# Sequence changes in a nanobody designed against a DUF4440 domain protein

The target is a DUF4440 domain-containing protein from Sphingomonadales.

Target sequence: MGYTGPAEDRLAIRELIEAYADAVTRRDAEDWVACWAEDARWEMPDYPEFPPQTGRENIVNLWVSAMAQYPGIMFQAWPGAIEVEGDRAKVRCWTAEVYDQDGDTVRDRGAYEDECVKVDGRWLFSKRSFRNIHKQKQPRGA

The binder is a nanobody (VHH), numbered sequentially along its chain rather than by an antibody convention.

Starting sequence: DVQLQASGGGSVQAGGSLRLSCVASQNIFNGYSLGWYRQVPGSQRERVALILFQKTKYAGSVEGRFTISRDNAKNSIYLQMNNLKPEDSAVYYCRAVRNRAYWGQGTQVTVSS

Predicted complex (target, then binder):
């Protein structure tokens, strides 16, 4: 468990995670895709209907089609571990999402296993692998 | 670094047309999202048109009237604005994004009734 590597890199990676979450919450495809390296990989193994995607265009196309269903989403994320080694890093990231679906408020808890790369002085996701931990539904207004 | 210079603004009567141009200092090649934004004093910038890879998107208030395009050979993006209305009056900014955003300096569009 821990945070290893230069403080400047760890701060930049925290801000990358926050920029991602901000873009999800605003449902802004341009800002969201800017968080990804050009040949990045996005995986959601617990959701077989969403096969792994490689490359920013494929990643954003899947994301945009999925996000059309979450107009009120709030996405939160924070790193539990950041291990920087040169221009590469590994992150264990926890997530919490709240959105409305079919008359219910849904609260999803999950985790990302992340790989990051520093390109031209900026940290980007080179791989994100999402795992679902718990989904809770509650009638809206309860 | 990419430097963007916007031009083509001016004054027109309602119902008129203008074409905005934005020239980049480097090739605007694969991997950039390209857009036009506008701002009225005292308001936040509003995205008007976007090219994201193979897709275009428009603000509802301009759909059917405005067309965004690019010409990679000329390092340029364009906004064709038809059937202009007084509410389209604003400073228009071009934007190019890959991993960071680059903005043009803006060009004023004024539409009189």
């Amino acid at each position: 468990m821990g945070y290893t590597g230069p403080a400047e890199d760890r701060l930049a990676i925290r801000e990358l995670i926050e920029a991602y979450a901000d873009a999800v919450t605003r449902r802004d495809a341009e800002d969201w895709v800017a968080c990804w390296a050009e040949d990045a990989r996005w995986e959601m193994p617990d959701y077989p209907e969403f096969p792994p995607q490689t490359g920013r265009e494929n990643i954003v196309n899947l994301w945009v089609s999925a996000m059309a269903q979450y107009p009120g989403i709030m996405f939160q994320a924070w790193p539990g571990a950041i291990e920087v080694e040169g221009d590469r890093a590994k992150v264990r990231c926890w997530t919490a999402e709240v959105y409305d679906q079919d008359g219910d408020t849904v609260r999803d808890r999950g985790a990302y296993e992340d790989e990051c790369v520093k390109v031209d002085g900026r940290w980007l996701f080179s791989k994100r692998s999402f795992r679902n931990i718990h989904k809770q539904k509650q009638p809206r207004g309860a | 670094d990419v430097q963007l210079q916007a031009s083509g603004g001016g004054s027109v009567q309602a119902g008129g047309s203008l074409r905005l141009s934005c020239v980049a200092s480097q090739n605007i090649f694969n991997g950039y999202s390209l857009g036009w934004y506008r701002q009225v004093p005292g308001s936040q910038r509003e995205r008007v048109a976007l090219i994201l890879f193979q897709k275009t998107k428009y603000a509802g208030s301009v759909e059917g009237r405005f067309t965004i395009s690019r010409d990679n050979a000329k390092n340029s993006i364009y906004l064709q604005m038809n059937n202009l209305k007084p509410e389209d009056s604003a400073v228009y900014y071009c934007r190019a994004v890959r991993n960071r955003a680059y903005w043009g300096q803006g060009t004023q569009v004024t539409v009189s009734s």

The site on the target is largely helical. One stretch carries A29, E30, D31, V33 and A34, and another carries R56, E57, V60, N61 and V64. Loop residues D28 and E38 and strand residue R122 complete a surface that mixes charged groups with small nonpolar side chains.

All structures and mutational effects described here are inferred from computer predictions, not measured. Each variant is made from, and compared with, the working design, meaning the highest-ranked sequence up to that point.

## Variant 1: G31S, L50I and F53E

With G31S in CDR1 and L50I and F53E in CDR2, predicted affinity falls. In the starting design, binder G31 grazes target R56, binder L50 rests against target E30, and binder F53 lies across target R56, E57 and V60. The variant has no reliable pose, so its new contacts are unknown. Replacing an aromatic ring with a carboxylate near target E57 may be costly, but the three effects cannot be separated.

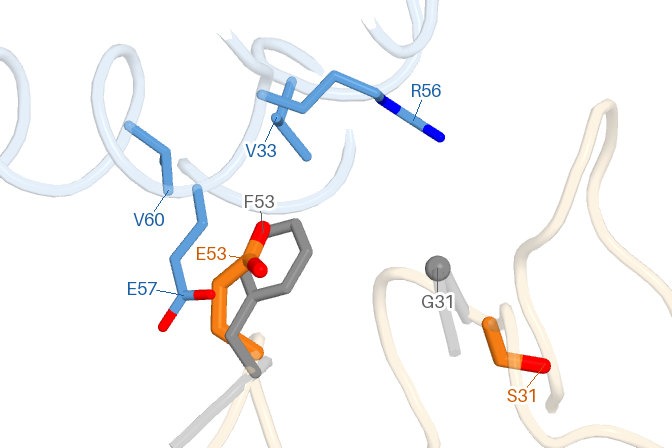
F53E and G31S are laid onto the starting pose near target V33, R56, E57 and V60, with old side chains gray, new ones orange and target residues blue. Here and below, any dashes link polar atoms that lie close in one sampled model; the text counts only contacts that most of the models share.

## Variant 2: F53A

F53A alone ranks worse. A phenyl ring can cover target V60 and the aliphatic stems of R56 and E57, whereas a methyl group has little reach. The alanine variant cannot be placed with confidence, but the result suggests that this packing helps hold CDR2 on the helix.

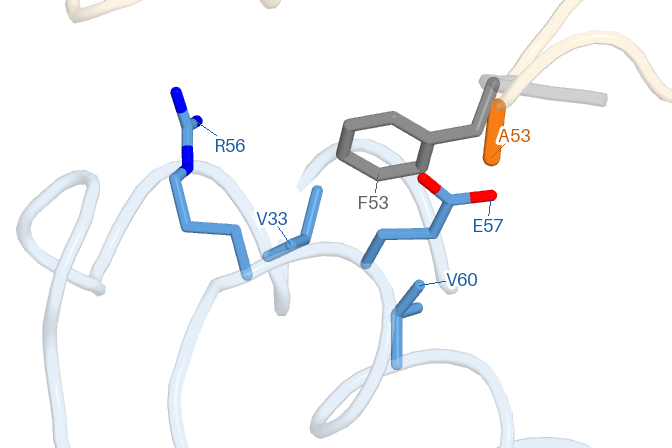
F53A is superimposed on the starting pose beside target V33, R56, E57 and V60.

## Variant 3: N99V

The modelled interface deteriorates with N99V in CDR3. Binder N99 hydrogen-bonds to the backbone of target A34, makes a backbone hydrogen bond with target R122 and packs against target L124. Valine is branched and has no side-chain donor or acceptor. Loss of the amide is a plausible cause, although the new binding geometry is uncertain.

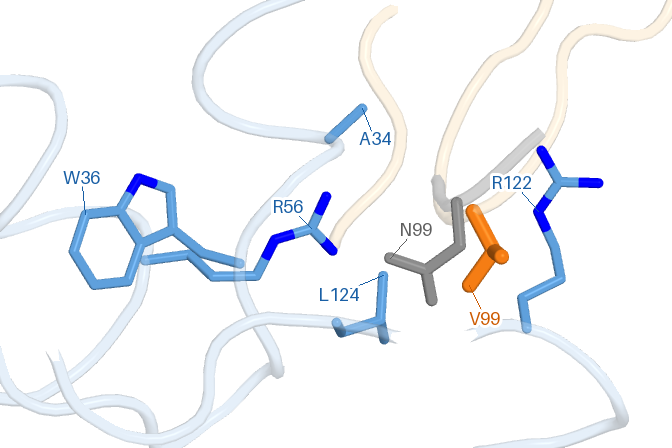
N99V is shown on the starting pose among target A34, W36, R56, R122 and L124.

## Variant 4: L50T, F53L and R95Y

Combining L50T and F53L with R95Y in CDR3 lowers predicted affinity, and no dependable pose emerges. Binder R95 forms salt bridges with target E30 and D31, which a neutral tyrosine cannot reproduce. The other mutations shrink the side chains resting on target E30 and on the R56, E57 and V60 patch. Any of these changes could contribute.

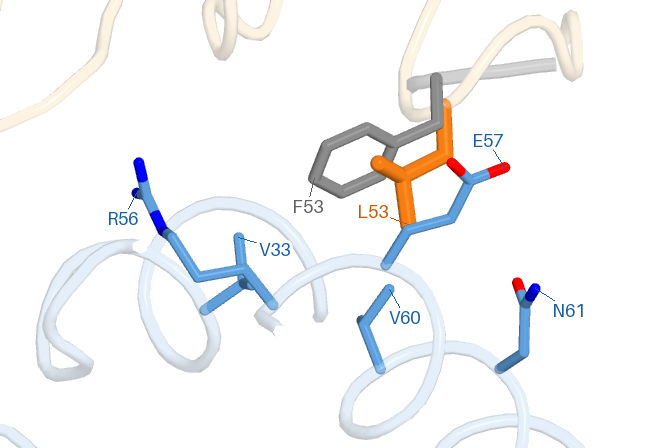
F53L is overlaid on the starting pose near target V33, R56, E57, V60 and N61.

## Variant 5: F29D

F29D in CDR1 ranks better and joins the working design. Neither phenylalanine nor aspartate at this binder position makes a persistent contact with the target, so direct interactions do not explain the gain. An indirect effect on the loop is possible.

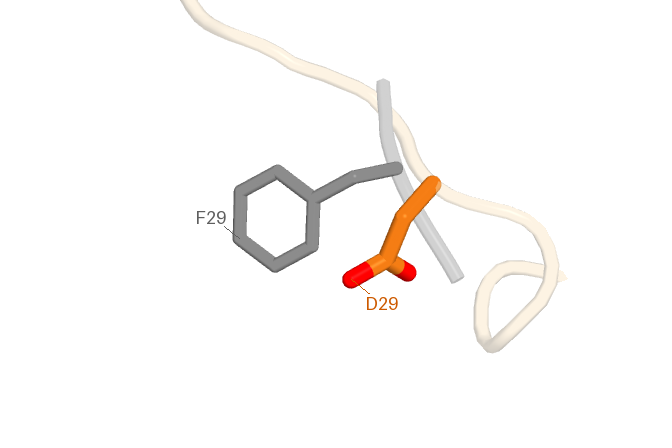
F29D is shown in close-up, with no target residue near enough to be drawn.

## Variant 6: S33Y, L52F and F53H

Predicted affinity falls sharply when S33Y in CDR1 accompanies L52F and F53H. Binder S33 hydrogen-bonds to and packs against target E30, while binder L52 sits on target A29. Large rings at both positions may crowd the helix, and histidine offers a more polar face than F53. The variant's placement is unresolved, and no single mutation can be assigned the loss.

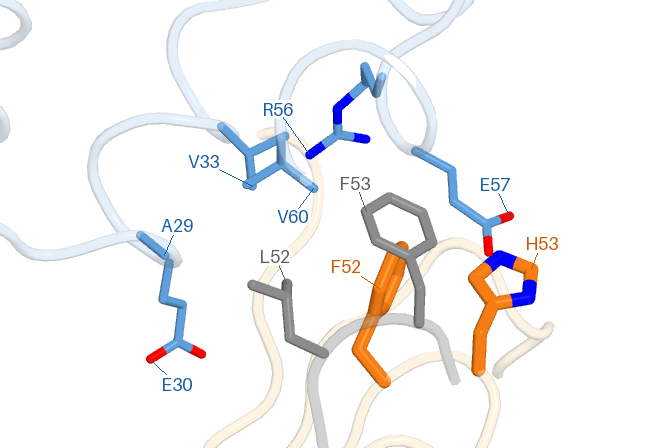
L52F and F53H are laid onto the working design's pose beside target A29, E30, V33, R56, E57 and V60.

## Variant 7: Q54S

Q54S in CDR2 leaves the ranking essentially unchanged. Binder Q54 hydrogen-bonds to target E57, which the shorter serine only brushes. That bond appears to contribute little, as is common for polar contacts that compete with water. The working design keeps Q54.

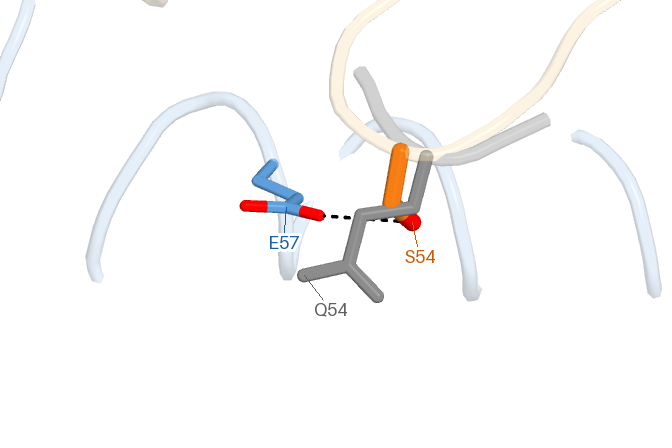
Q54S is shown next to target E57.

## Variant 8: S33D

With S33D alone, the modelled interface deteriorates markedly. The serine hydroxyl can donate a hydrogen bond to target E30, whereas aspartate would bring another negative charge to that carboxylate. No trustworthy pose is available to confirm repulsion. Together with variant 6, the result is consistent with a preference for a small, neutral donor.

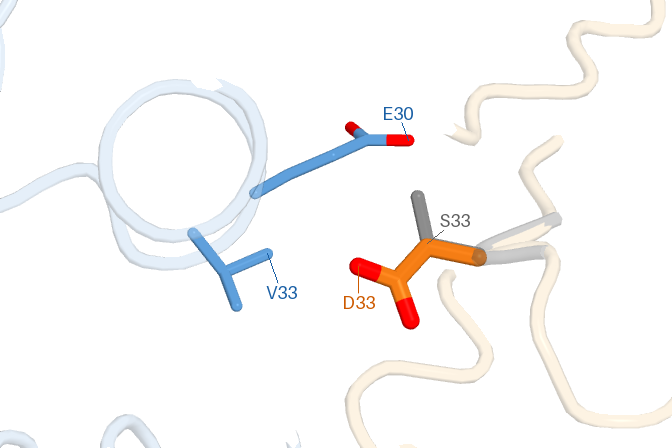
S33D is superimposed on the working design's pose near target E30 and V33.

## Variant 9: N99D

N99D ranks far worse. In the working design, binder N99 hydrogen-bonds to the backbones of target A34 and W36 and retains its contacts with R122 and L124. Aspartate has nearly the same shape, but like valine it lacks a side-chain donor. Although the variant's pose is unreliable, both results suggest that the amide matters, and the nearby target R122 evidently does not compensate by attracting the new charge.

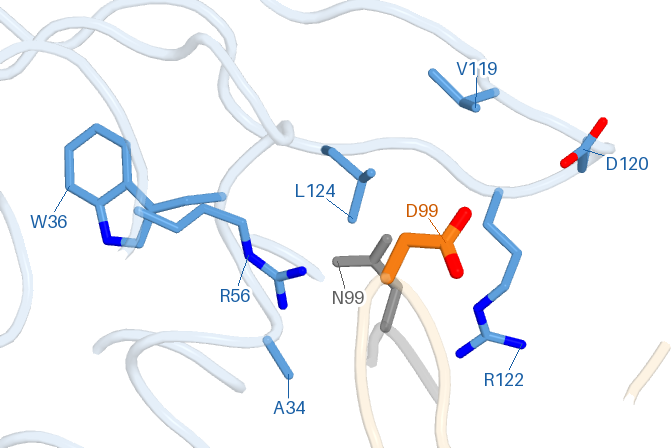
N99D is shown with target A34, W36, R56, V119, D120, R122 and L124.

## Variant 10: L52F

L52F by itself causes a large fall in predicted affinity, so this mutation from variant 6 is unfavorable even without its partners. Leucine fits against target A29, and a larger, rigid ring may not be accommodated there. This remains an inference, since the variant does not settle into a clear pose.

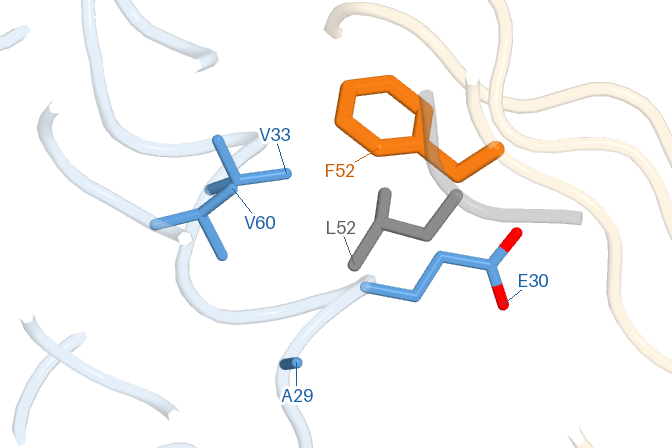
L52F is overlaid on the working design's pose near target A29, E30, V33 and V60.

## Variant 11: L34K, R95Y and N99K

The variant carrying L34K in CDR1 with R95Y and N99K ranks far worse, and its contacts cannot be read reliably. Binder L34 only skims target E30. R95Y again removes the charge paired with target E30 and D31, and N99K substitutes a long cation for a compact amide near target R122. Each change is a possible cause.

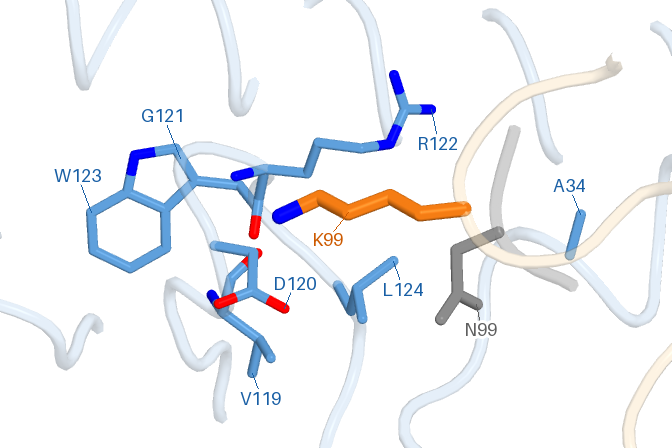
N99K is laid onto the working design's pose among target A34, V119, D120, G121, R122, W123 and L124.

## Variant 12: L52R

The modelled interface deteriorates substantially with L52R, leaving the binding geometry undefined. Although target E30 is close, the contact leucine makes is with nonpolar target A29. Arginine and phenylalanine differ in chemistry but are both larger than leucine, which points to limited room at this position.

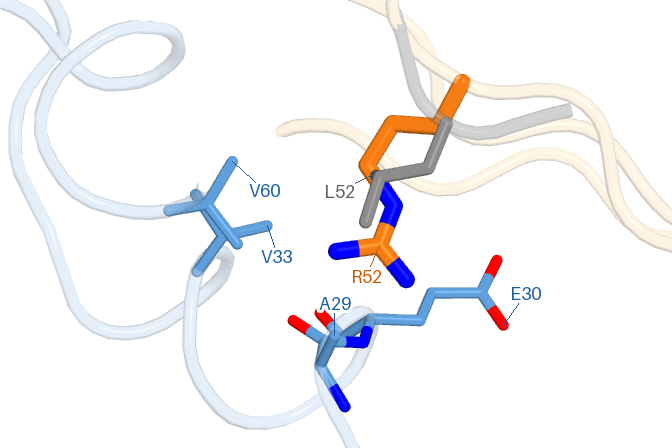
L52R is shown on the working design's pose beside target A29, E30, V33 and V60.

## Variant 13: N30D, Q54D and V97T

Predicted affinity falls with N30D in CDR1, Q54D in CDR2 and V97T in CDR3. Binder N30 has no lasting target contact, Q54 hydrogen-bonds to target E57, and V97 packs against target E30. Aspartate at 54 could be repelled by E57, and threonine makes position 97 more polar without extending its reach. With three changes and an uncertain pose, the cause stays open.

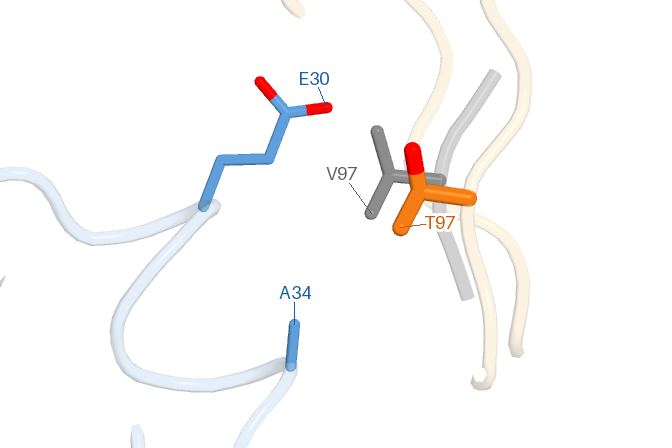
V97T is shown near target E30 and A34.

## Variant 14: V97R

V97R raises predicted affinity greatly and is carried forward. Arginine preserves valine's packing against target E30 and adds a salt bridge to target D31. A long stem ending in a positive charge appears well suited to this acidic pair.

Neighboring contacts also shift. Binder N99 gains a hydrogen bond to target R56, and binder R98 no longer holds its like charge close to that residue. Binder R95 gives up its salt bridge to target D31, and framework Y37 loses its hydrogen bond to target E30. The gain may therefore reflect the whole rearrangement.

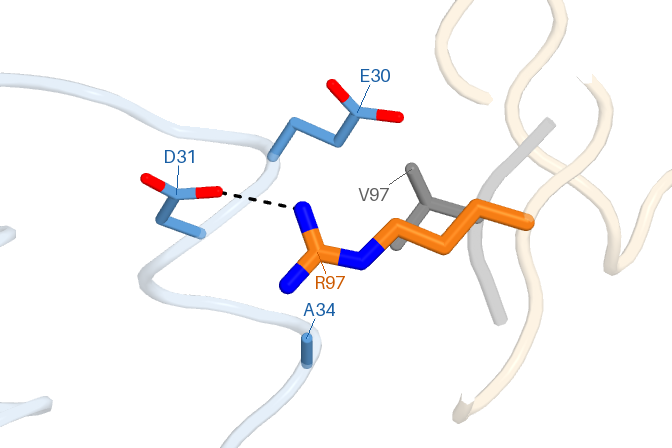
V97R is shown with target E30, D31 and A34.

## Variant 15: Q54S, K55Y and R98K

The modelled interface improves with Q54S and K55Y in CDR2 and R98K in CDR3, and all three are retained. Binder K55 only grazes target N61, whereas Y55 packs against target A29 and V64. Binder L52 also gains contact with target V33. At binder position 54, a faint contact with target E57 becomes a faint one with N61. Binder R98, which by now forms a salt bridge with target E38 and a backbone hydrogen bond with R56, gives way to a lysine that is only marginally in contact with either.

The added nonpolar packing is a reasonable explanation, particularly as Q54S had little effect earlier, but no variant isolates K55Y or R98K.

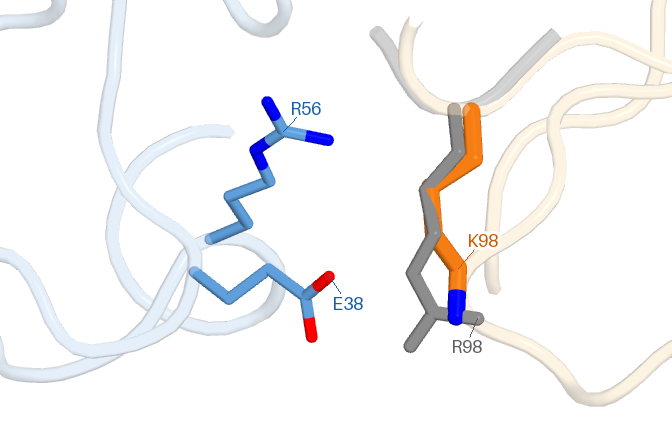
R98K is shown near target E38 and R56.

## The final design and what the target favors

Variant 15 is the best design overall, differing from the start by F29D, Q54S, K55Y, V97R and R98K. It ranks far better than the starting design, and its interface is predicted with moderate confidence.

Final sequence: DVQLQASGGGSVQAGGSLRLSCVASQNIDNGYSLGWYRQVPGSQRERVALILFSYTKYAGSVEGRFTISRDNAKNSIYLQMNNLKPEDSAVYYCRARKNRAYWGQGTQVTVSS

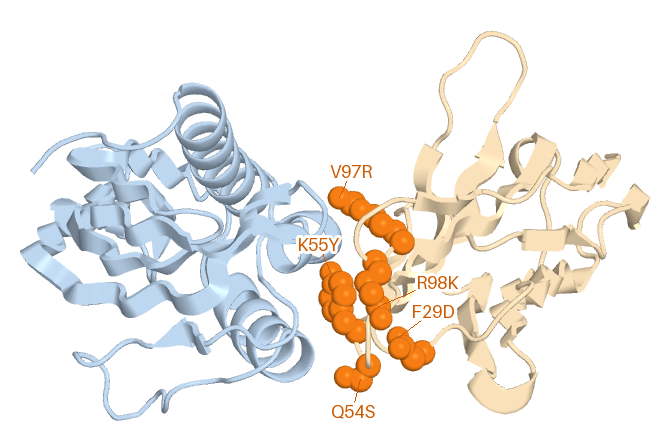
The final complex is shown with the target pale blue, the binder pale orange and the side chains that differ from the start as orange spheres.

The predictions favor positive charge around the target's acidic cluster. In the final model, binder R47 pairs with target D28 and E30, R95 with E30, and R97 with E30 and D31. Binder S33 and L50 complete the surroundings of target E30. Of these positions, only 33 and 97 are tested alone, favoring a small hydrogen-bond donor and a long cation, respectively.

The neighboring helical surface favors well-fitted nonpolar packing: binder L52 on target A29 and V33, F53 across R56, E57 and V60, and probably Y55 on A29 and V64. At binder position 99, asparagine is preferred to every replacement tried, and it finishes hydrogen-bonded to target R122. Position 54 tolerates glutamine or serine.

The predictions argue against an acid at binder position 33, side chains larger than leucine at 52, removal of the ring at 53 and loss of the amide at 99.